The starting design was a nanobody of 119 residues, modelled against a mostly helical face of a NIPSNAP family protein from Pseudomonas. Every structure and binding outcome here came from computation, and none was measured.

The target: MITCHVRYAIDPYQLPAFESYSRQWIGVVTRMGGQHHGYFLPAEGANNIAYCLFSFANLAEYERYRKESELDEECIRLVAEATQQRFILSYERTFLRPVLD

The starting design: QVKLEESGGGLVQAGRSLRLSCAASEHISSRTLMGWFRQAPGKERESVAVIALRNGKTSYADSVKGRFTISRDNAKKTLYLQMNSLKPEDTAVYYCAAFLFWSVDIFSWGQGTQVTVSS

The predicted pose of the binder on its target:
Amino acid sequence: MITCHVRYAIDPYQLPAFESYSRQWIGVVTRMGGQHHGYFLPAEGANNIAYCLFSFANLAEYERYRKESELDEECIRLVAEATQQRFILSYERTFLRPVLD
Amino acid sequence: QVKLEESGGGLVQAGRSLRLSCAASEHISSRTLMGWFRQAPGKERESVAVIALRNGKTSYADSVKGRFTISRDNAKKTLYLQMNSLKPEDTAVYYCAAFLFWSVDIFSWGQGTQVTVSS
Repeated sequence: MITCHVRYAIDPYQLPAFESYSRQWIGVVTRMGGQHHGYFLPAEGANNIAYCLFSFANLAEYERYRKESELDEECIRLVAEATQQRFILSYERTFLRPVLD
Repeated sequence: QVKLEESGGGLVQAGRSLRLSCAASEHISSRTLMGWFRQAPGKERESVAVIALRNGKTSYADSVKGRFTISRDNAKKTLYLQMNSLKPEDTAVYYCAAFLFWSVDIFSWGQGTQVTVSS
């Protein structure tokens, strides 16, 4: 199993937009064969940093998910709106081996 | 640098049609998404229709599904928006844009074309 960790720098004035985007992406990952562990939005401390974690069986399945997303109507809409509204300022993606027990 | 230029806007009565065009100054990579966005007075700019250049897959805002059609002509490097059954709430400045799926990289935006729908 491989876990993707994403750290987002977000516009703190657009947290509701990022939250809506996040809820929809949870559904996307799940229907494309992934396990989503959640989005984590600012609560205390920095007001502009959010995280998400999701897993696939391996990197080949993660790559399949990425290619399918590029051709998916819901994903295209989500990306177009996020890009236009600019609530994601930057991100970094890290792939990790999970220890869940 | 890709330049985008919109045309085809105007004043029309509700229920009628318009076709918007967006000409690109140069060839755009097949990895690019292109789309139409609109901004009504006092409102935020919103996505209307998007097409993935790689395979022609489209996405539409719910408010325009069944009425608007996005298409392209690769030979002429032109993106189209066919707008049928226009409503007063479709009144806005319409913008053409080009962007990448997995990047927060720079949009290329057109200057916009006004569409006004009277009742």

The binder's CDR3 loop laid Phe101 against target Ser69, Glu70, Cys75, Ile76 and Val79, while its Trp102 hydrogen-bonded to target Glu70 and, through the backbone, to Tyr91. CDR2 covered target Leu71, Glu73 and Ile76, and the framework reached target Gln84.

The first candidate combined A52F, F99Y, S103A and F107Y. Of the old residues, only Phe99 had substantial contacts, with target Ala80 and Thr83. If tested, the prediction went, it should come out behind the starting design. No reliable pose emerged, leaving the cause open.

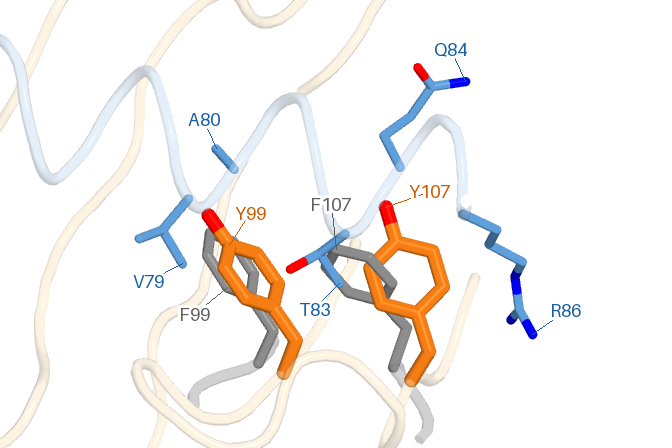
F99Y and F107Y are shown with old side chains gray, new ones orange, and target residues, including Ala80 and Thr83, blue. Throughout, dashed lines are the polar contacts of just the one model drawn; the text counts only contacts that most of the models share.

Next came R31K and A52V. Binder Arg31 had no stable partner, and Ala52 grazed target Glu70 and Ile76. In the model, the pair seemed to help binding, and the result became the parent sequence, the basis for further mutations. Val52 now rested on target Ile76, so a slightly larger hydrophobic group may have filled a gap, although neither mutation was tried alone.

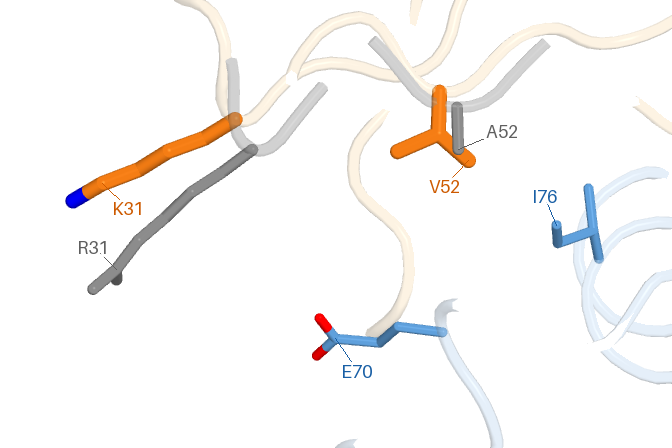
A52V and R31K appear with target Glu70 and Ile76.

K57D and D105E replaced a lysine lying against target Leu71 and Ile76 and an aspartate salt-bridged to target Arg86. Given both, predicted binding dropped sharply. The binder shifted, Asp57 kept only target Leu71, and the salt bridge disappeared, though the contacts could not say which change mattered.

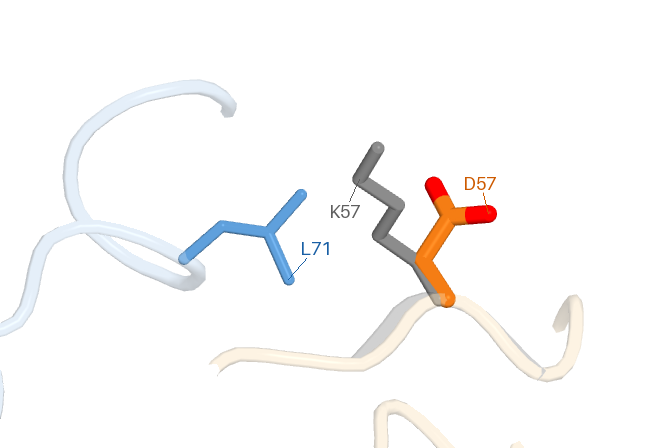
K57D appears beside target Leu71, with the old binder overlaid on the new pose.

L33I, F99G and F101H altered a light contact with target Ile76, the ring on target Ala80 and Thr83, and the ring spanning target Ser69 to Val79. Carrying them, the nanobody was predicted to be a much weaker binder than the parent sequence. It had no dependable placement, plausibly because so much hydrophobic surface was gone.

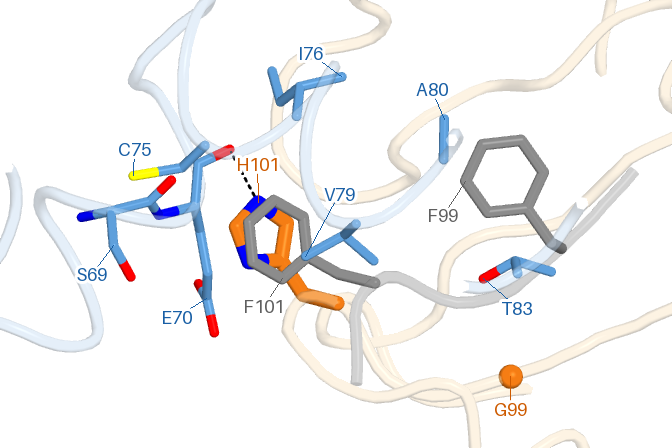
F101H and F99G appear with target Ile76, Val79 and Thr83.

Then came T32D, S103G and D105E. Binder Thr32 lacked a partner, Ser103 brushed target Thr83, and Asp105 paired with target Arg86. Next to the parent sequence, this variant was predicted to bind better, and it was kept. The salt bridge went, but binder Arg45 and Asn55 gained hydrogen bonds to target Gln84 and Glu70, respectively. Perhaps the mutations together let the loops settle.

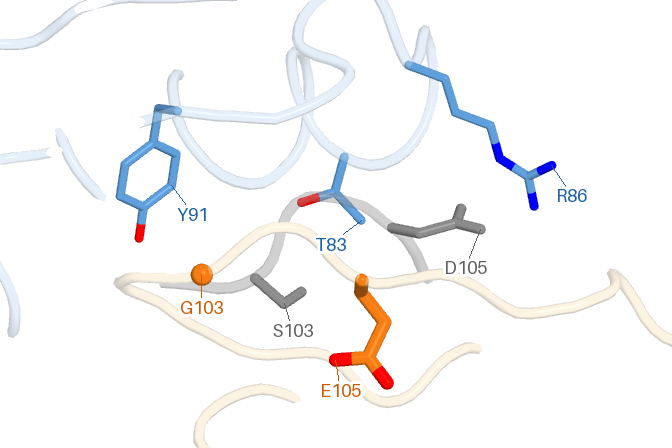
S103G and D105E appear with target Thr83, Arg86 and Tyr91.

G56A, L100D and F107Y followed. Binder Gly56 made no lasting contact, Leu100 skimmed target Val79 and Thr83, and Phe107 engaged target Thr83 and Arg86. In a test, this candidate was expected to finish behind the parent sequence. Tyr107 lost those contacts and Asp100 brought charge near hydrophobic target Val79, either a possible cost.

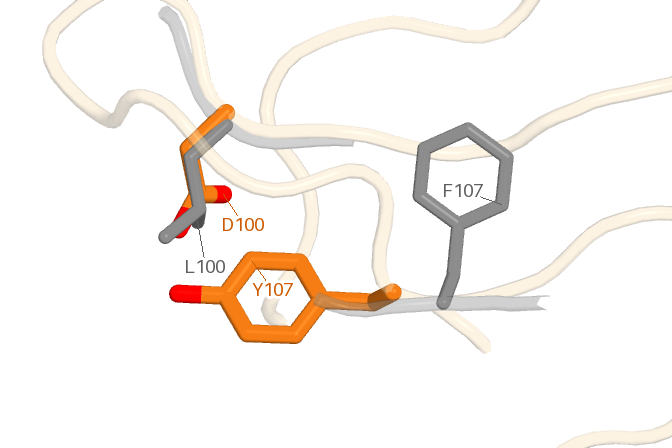
F107Y and L100D appear with the old binder overlaid on the new pose and no target residue close enough to draw.

Another candidate carried L33F, S59E, F99Q and F107I. The old residues lined the target from Glu73 to Arg86, with binder Ser59 hydrogen-bonded to the Glu73 backbone. The set seemed to hurt computed binding badly. The binder moved, leaving its Glu59 near target Glu81, so repulsion may have compounded the loss of aromatic packing in CDR3.

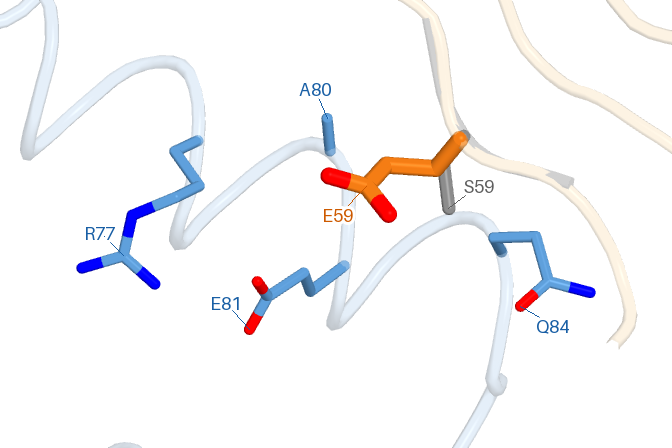
S59E appears with target Ala80, Glu81 and Gln84, the old binder overlaid on the new pose.

N55W, G56A, K57D and I106P came together. Binder Asn55 had bonded to the target's Glu70 backbone, Lys57 lay on target Leu71 and Ile76, and the other two lacked steady partners. Predicted binding rose, making this the parent sequence. The pose shifted: binder Pro106 met target Thr83 and Arg86, and binder Phe37 moved onto target Ile76. Proline may have stiffened CDR3 usefully, but its effect was not isolated.

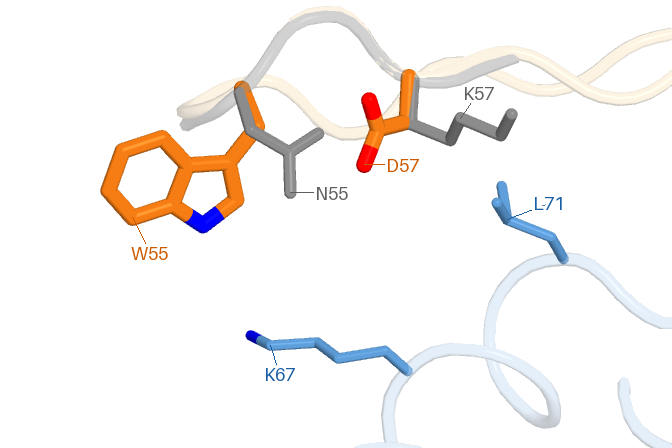
K57D and N55W appear with target Lys67 and Leu71, the old binder overlaid on the new pose.

V104P and P106I exchanged the valine on target Tyr91 and the proline on target Thr83 and Arg86. With them, the design was probably, by computation, a far weaker binder than the parent sequence. Its pose was uncertain; relocating a proline may have distorted the loop.

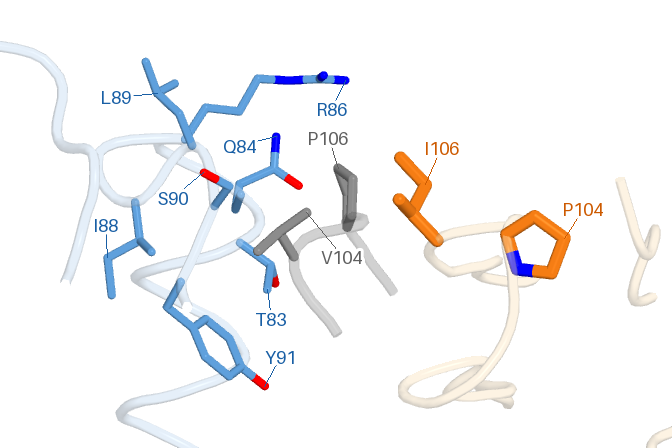
V104P and P106I are overlaid on the earlier pose, near target Thr83, Arg86 and Tyr91.

V52A, T58R, F101K and V104D changed two residues by target Leu71, the ring on target Ile76 and Val79, and the valine on target Tyr91. Beside the parent sequence, this variant bound far worse in the model. It found no convincing pose, perhaps because charges suited those nonpolar CDR3 contacts poorly.

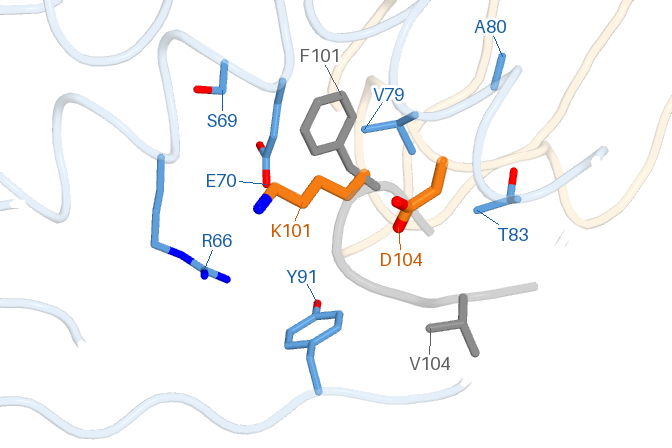
F101K and V104D are overlaid on the earlier pose, near target Glu70, Val79 and Tyr91.

T58I and F101Y replaced a threonine grazing target Leu71 and the phenylalanine against target Cys75, Ile76 and Val79. If tested, the pair was expected to trail the parent sequence by far. No pose could be trusted. Even an added hydroxyl might have crowded the site, though T58I could share the blame.

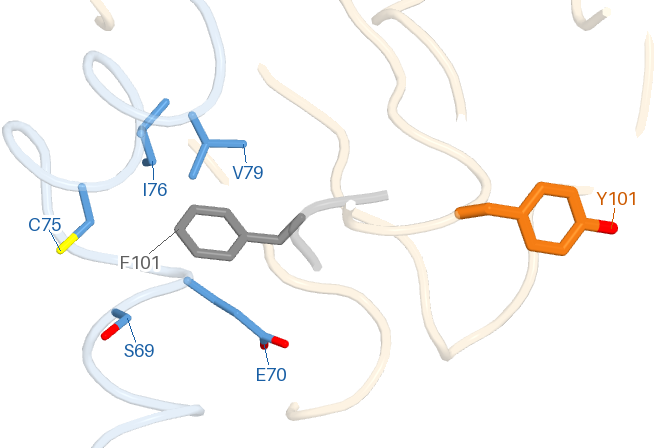
F101Y is overlaid on the earlier pose, near target Cys75, Ile76 and Val79.

F101T and W102Q changed that same phenylalanine and the tryptophan touching target Trp25, Arg66, Ser69 and Glu70. They seemed to damage predicted binding severely. The binder's position was unresolved, and small or polar groups presumably could not replace two broad rings.

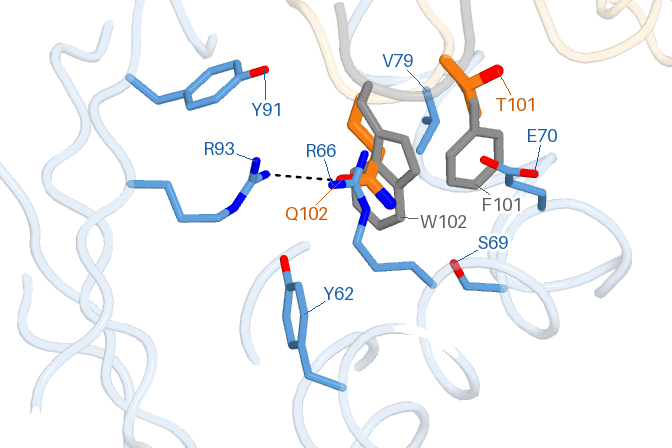
W102Q and F101T appear with target Arg66, Glu70 and Tyr91.

L33N, F101I and F107Y altered the leucine on target Glu70 and the two phenylalanines sharing target Val79. Given these, computed binding fell steeply, with no clear pose. Hydrophobicity alone may not have sufficed at binder position 101, although the accompanying mutations clouded that reading.

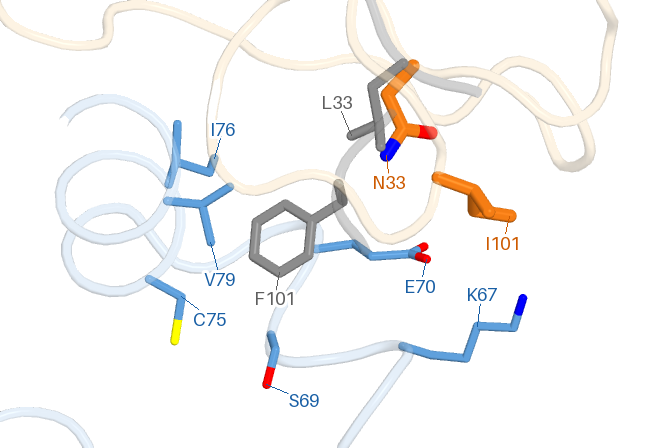
F101I and L33N are overlaid on the earlier pose, near target Glu70, Ile76 and Val79.

Next were V52Y, T58M, E105L and F107Q. Binder Val52 and Thr58 bordered target Leu71, Glu105 brushed target Thr83, and Phe107 covered target Val79 and Ala80. So mutated, the nanobody was predicted to be much weaker than the parent sequence. It could not be placed reliably; polar glutamine perhaps fitted that hydrophobic patch badly.

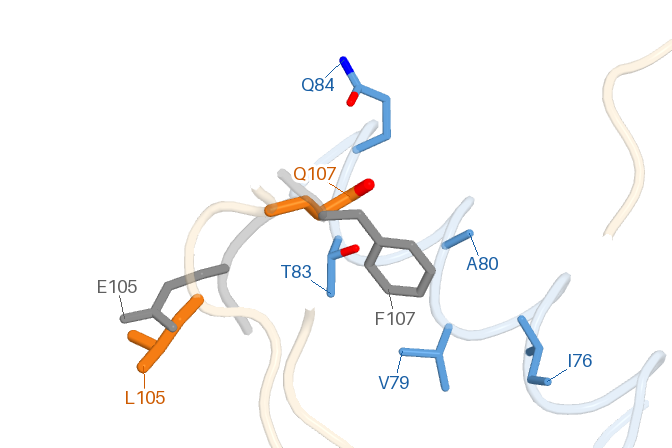
F107Q and E105L are overlaid on the earlier pose, near target Val79, Ala80 and Thr83.

T58R, S59G and E105Q followed. Binder Ser59 had hydrogen-bonded to the target's Leu71 backbone, while Thr58 and Glu105 only skimmed target Leu71 and Thr83. Compared with the parent sequence, this variant was predicted to bind better, and it took over. The hydrogen bond vanished, and binder Ser47 gained target Ile76. The contacts explained little, though a less negative binder might have suited this acidic surface.

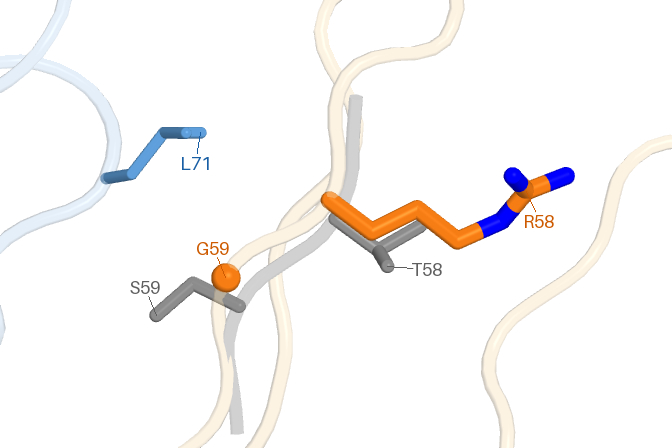
S59G and T58R appear beside target Leu71.

W102M and F107N replaced the tryptophan bonded to target Glu70 and the ring over target Val79 and Ala80. Put to a test, this candidate was expected to land far behind the parent sequence. No credible pose remained, possibly because both rings and the indole's hydrogen bond were missing.

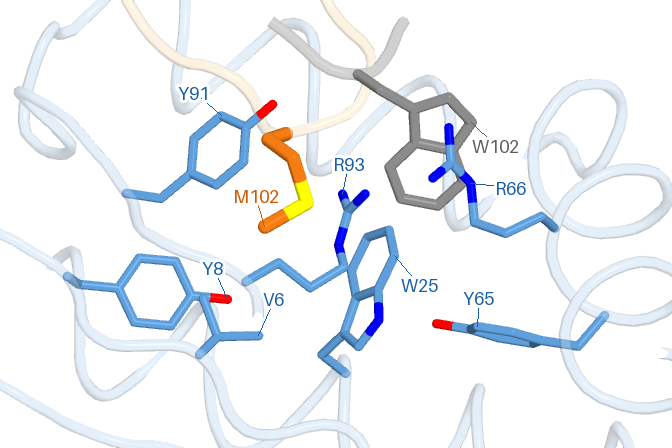
W102M appears with target Trp25, Arg66 and Tyr91.

L33F, G59Q and F107P changed the leucine on target Glu70, the glycine near target Leu71, and that same ring over Val79 and Ala80. They appeared to harm modelled binding greatly. Without a settled pose, added bulk and lost ring packing were only guesses at the cause.

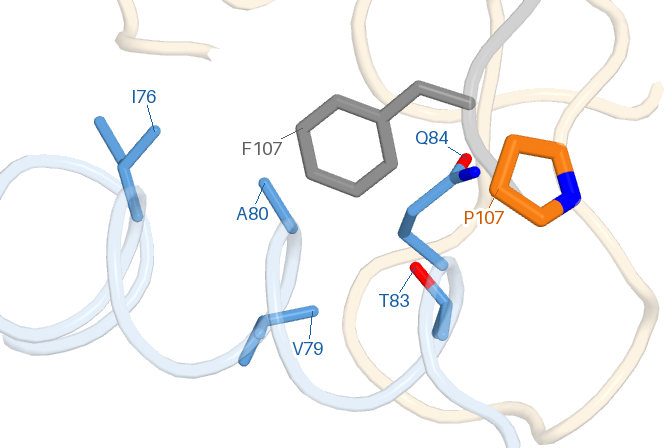
F107P appears with target Val79, Ala80 and Thr83.

G59S, F101M and V104T replaced the glycine grazing target Leu71, the ring spanning target Ser69 to Val79, and the valine on target Tyr91. With them, predicted binding dropped far below that of the parent sequence. Ser59 regained its hydrogen bond and Thr104 kept target Tyr91, but Met101 missed target Ser69. A flexible chain may have filled the site less well than a flat ring.

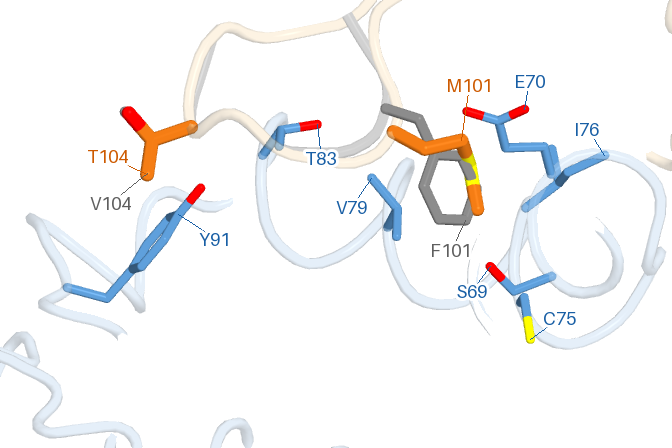
F101M and V104T appear with target Ser69, Ile76 and Tyr91.

The best design overall was therefore the candidate that added T58R, S59G and E105Q. It also retained R31K, T32D, A52V, N55W, G56A, K57D, S103G and I106P, and was predicted to bind far better than the start, with a confidently modelled interface.

Its sequence: QVKLEESGGGLVQAGRSLRLSCAASEHISSKDLMGWFRQAPGKERESVAVIVLRWADRGYADSVKGRFTISRDNAKKTLYLQMNSLKPEDTAVYYCAAFLFWGVQPFSWGQGTQVTVSS

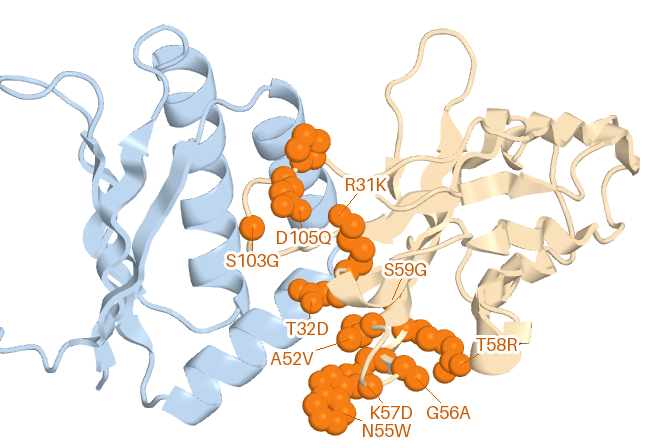
The final complex is shown with the target pale blue, the binder pale orange, and side chains differing from the start as orange spheres.

So what did this target want? The predictions favored an aromatic CDR3: Phe101 against target Cys75, Ile76 and Val79, Trp102 by target Trp25 and Arg66 and bonded to Glu70, and Phe107 over target Val79 and Ala80. Around these they favored compact nonpolar residues, with binder Val104 on target Tyr91 and Pro106 on target Thr83, while binder Phe37 and Val50 covered target Ile76. Individual polar contacts from binder positions 59 and 105 appeared dispensable.

Because mutations always came in groups, these preferences remained inferences. Still, the predictions argued against replacing the binder's rings at 99, 101, 102 or 107, even with tyrosine where it was tried, and against putting charge into the hydrophobic contacts of CDR3.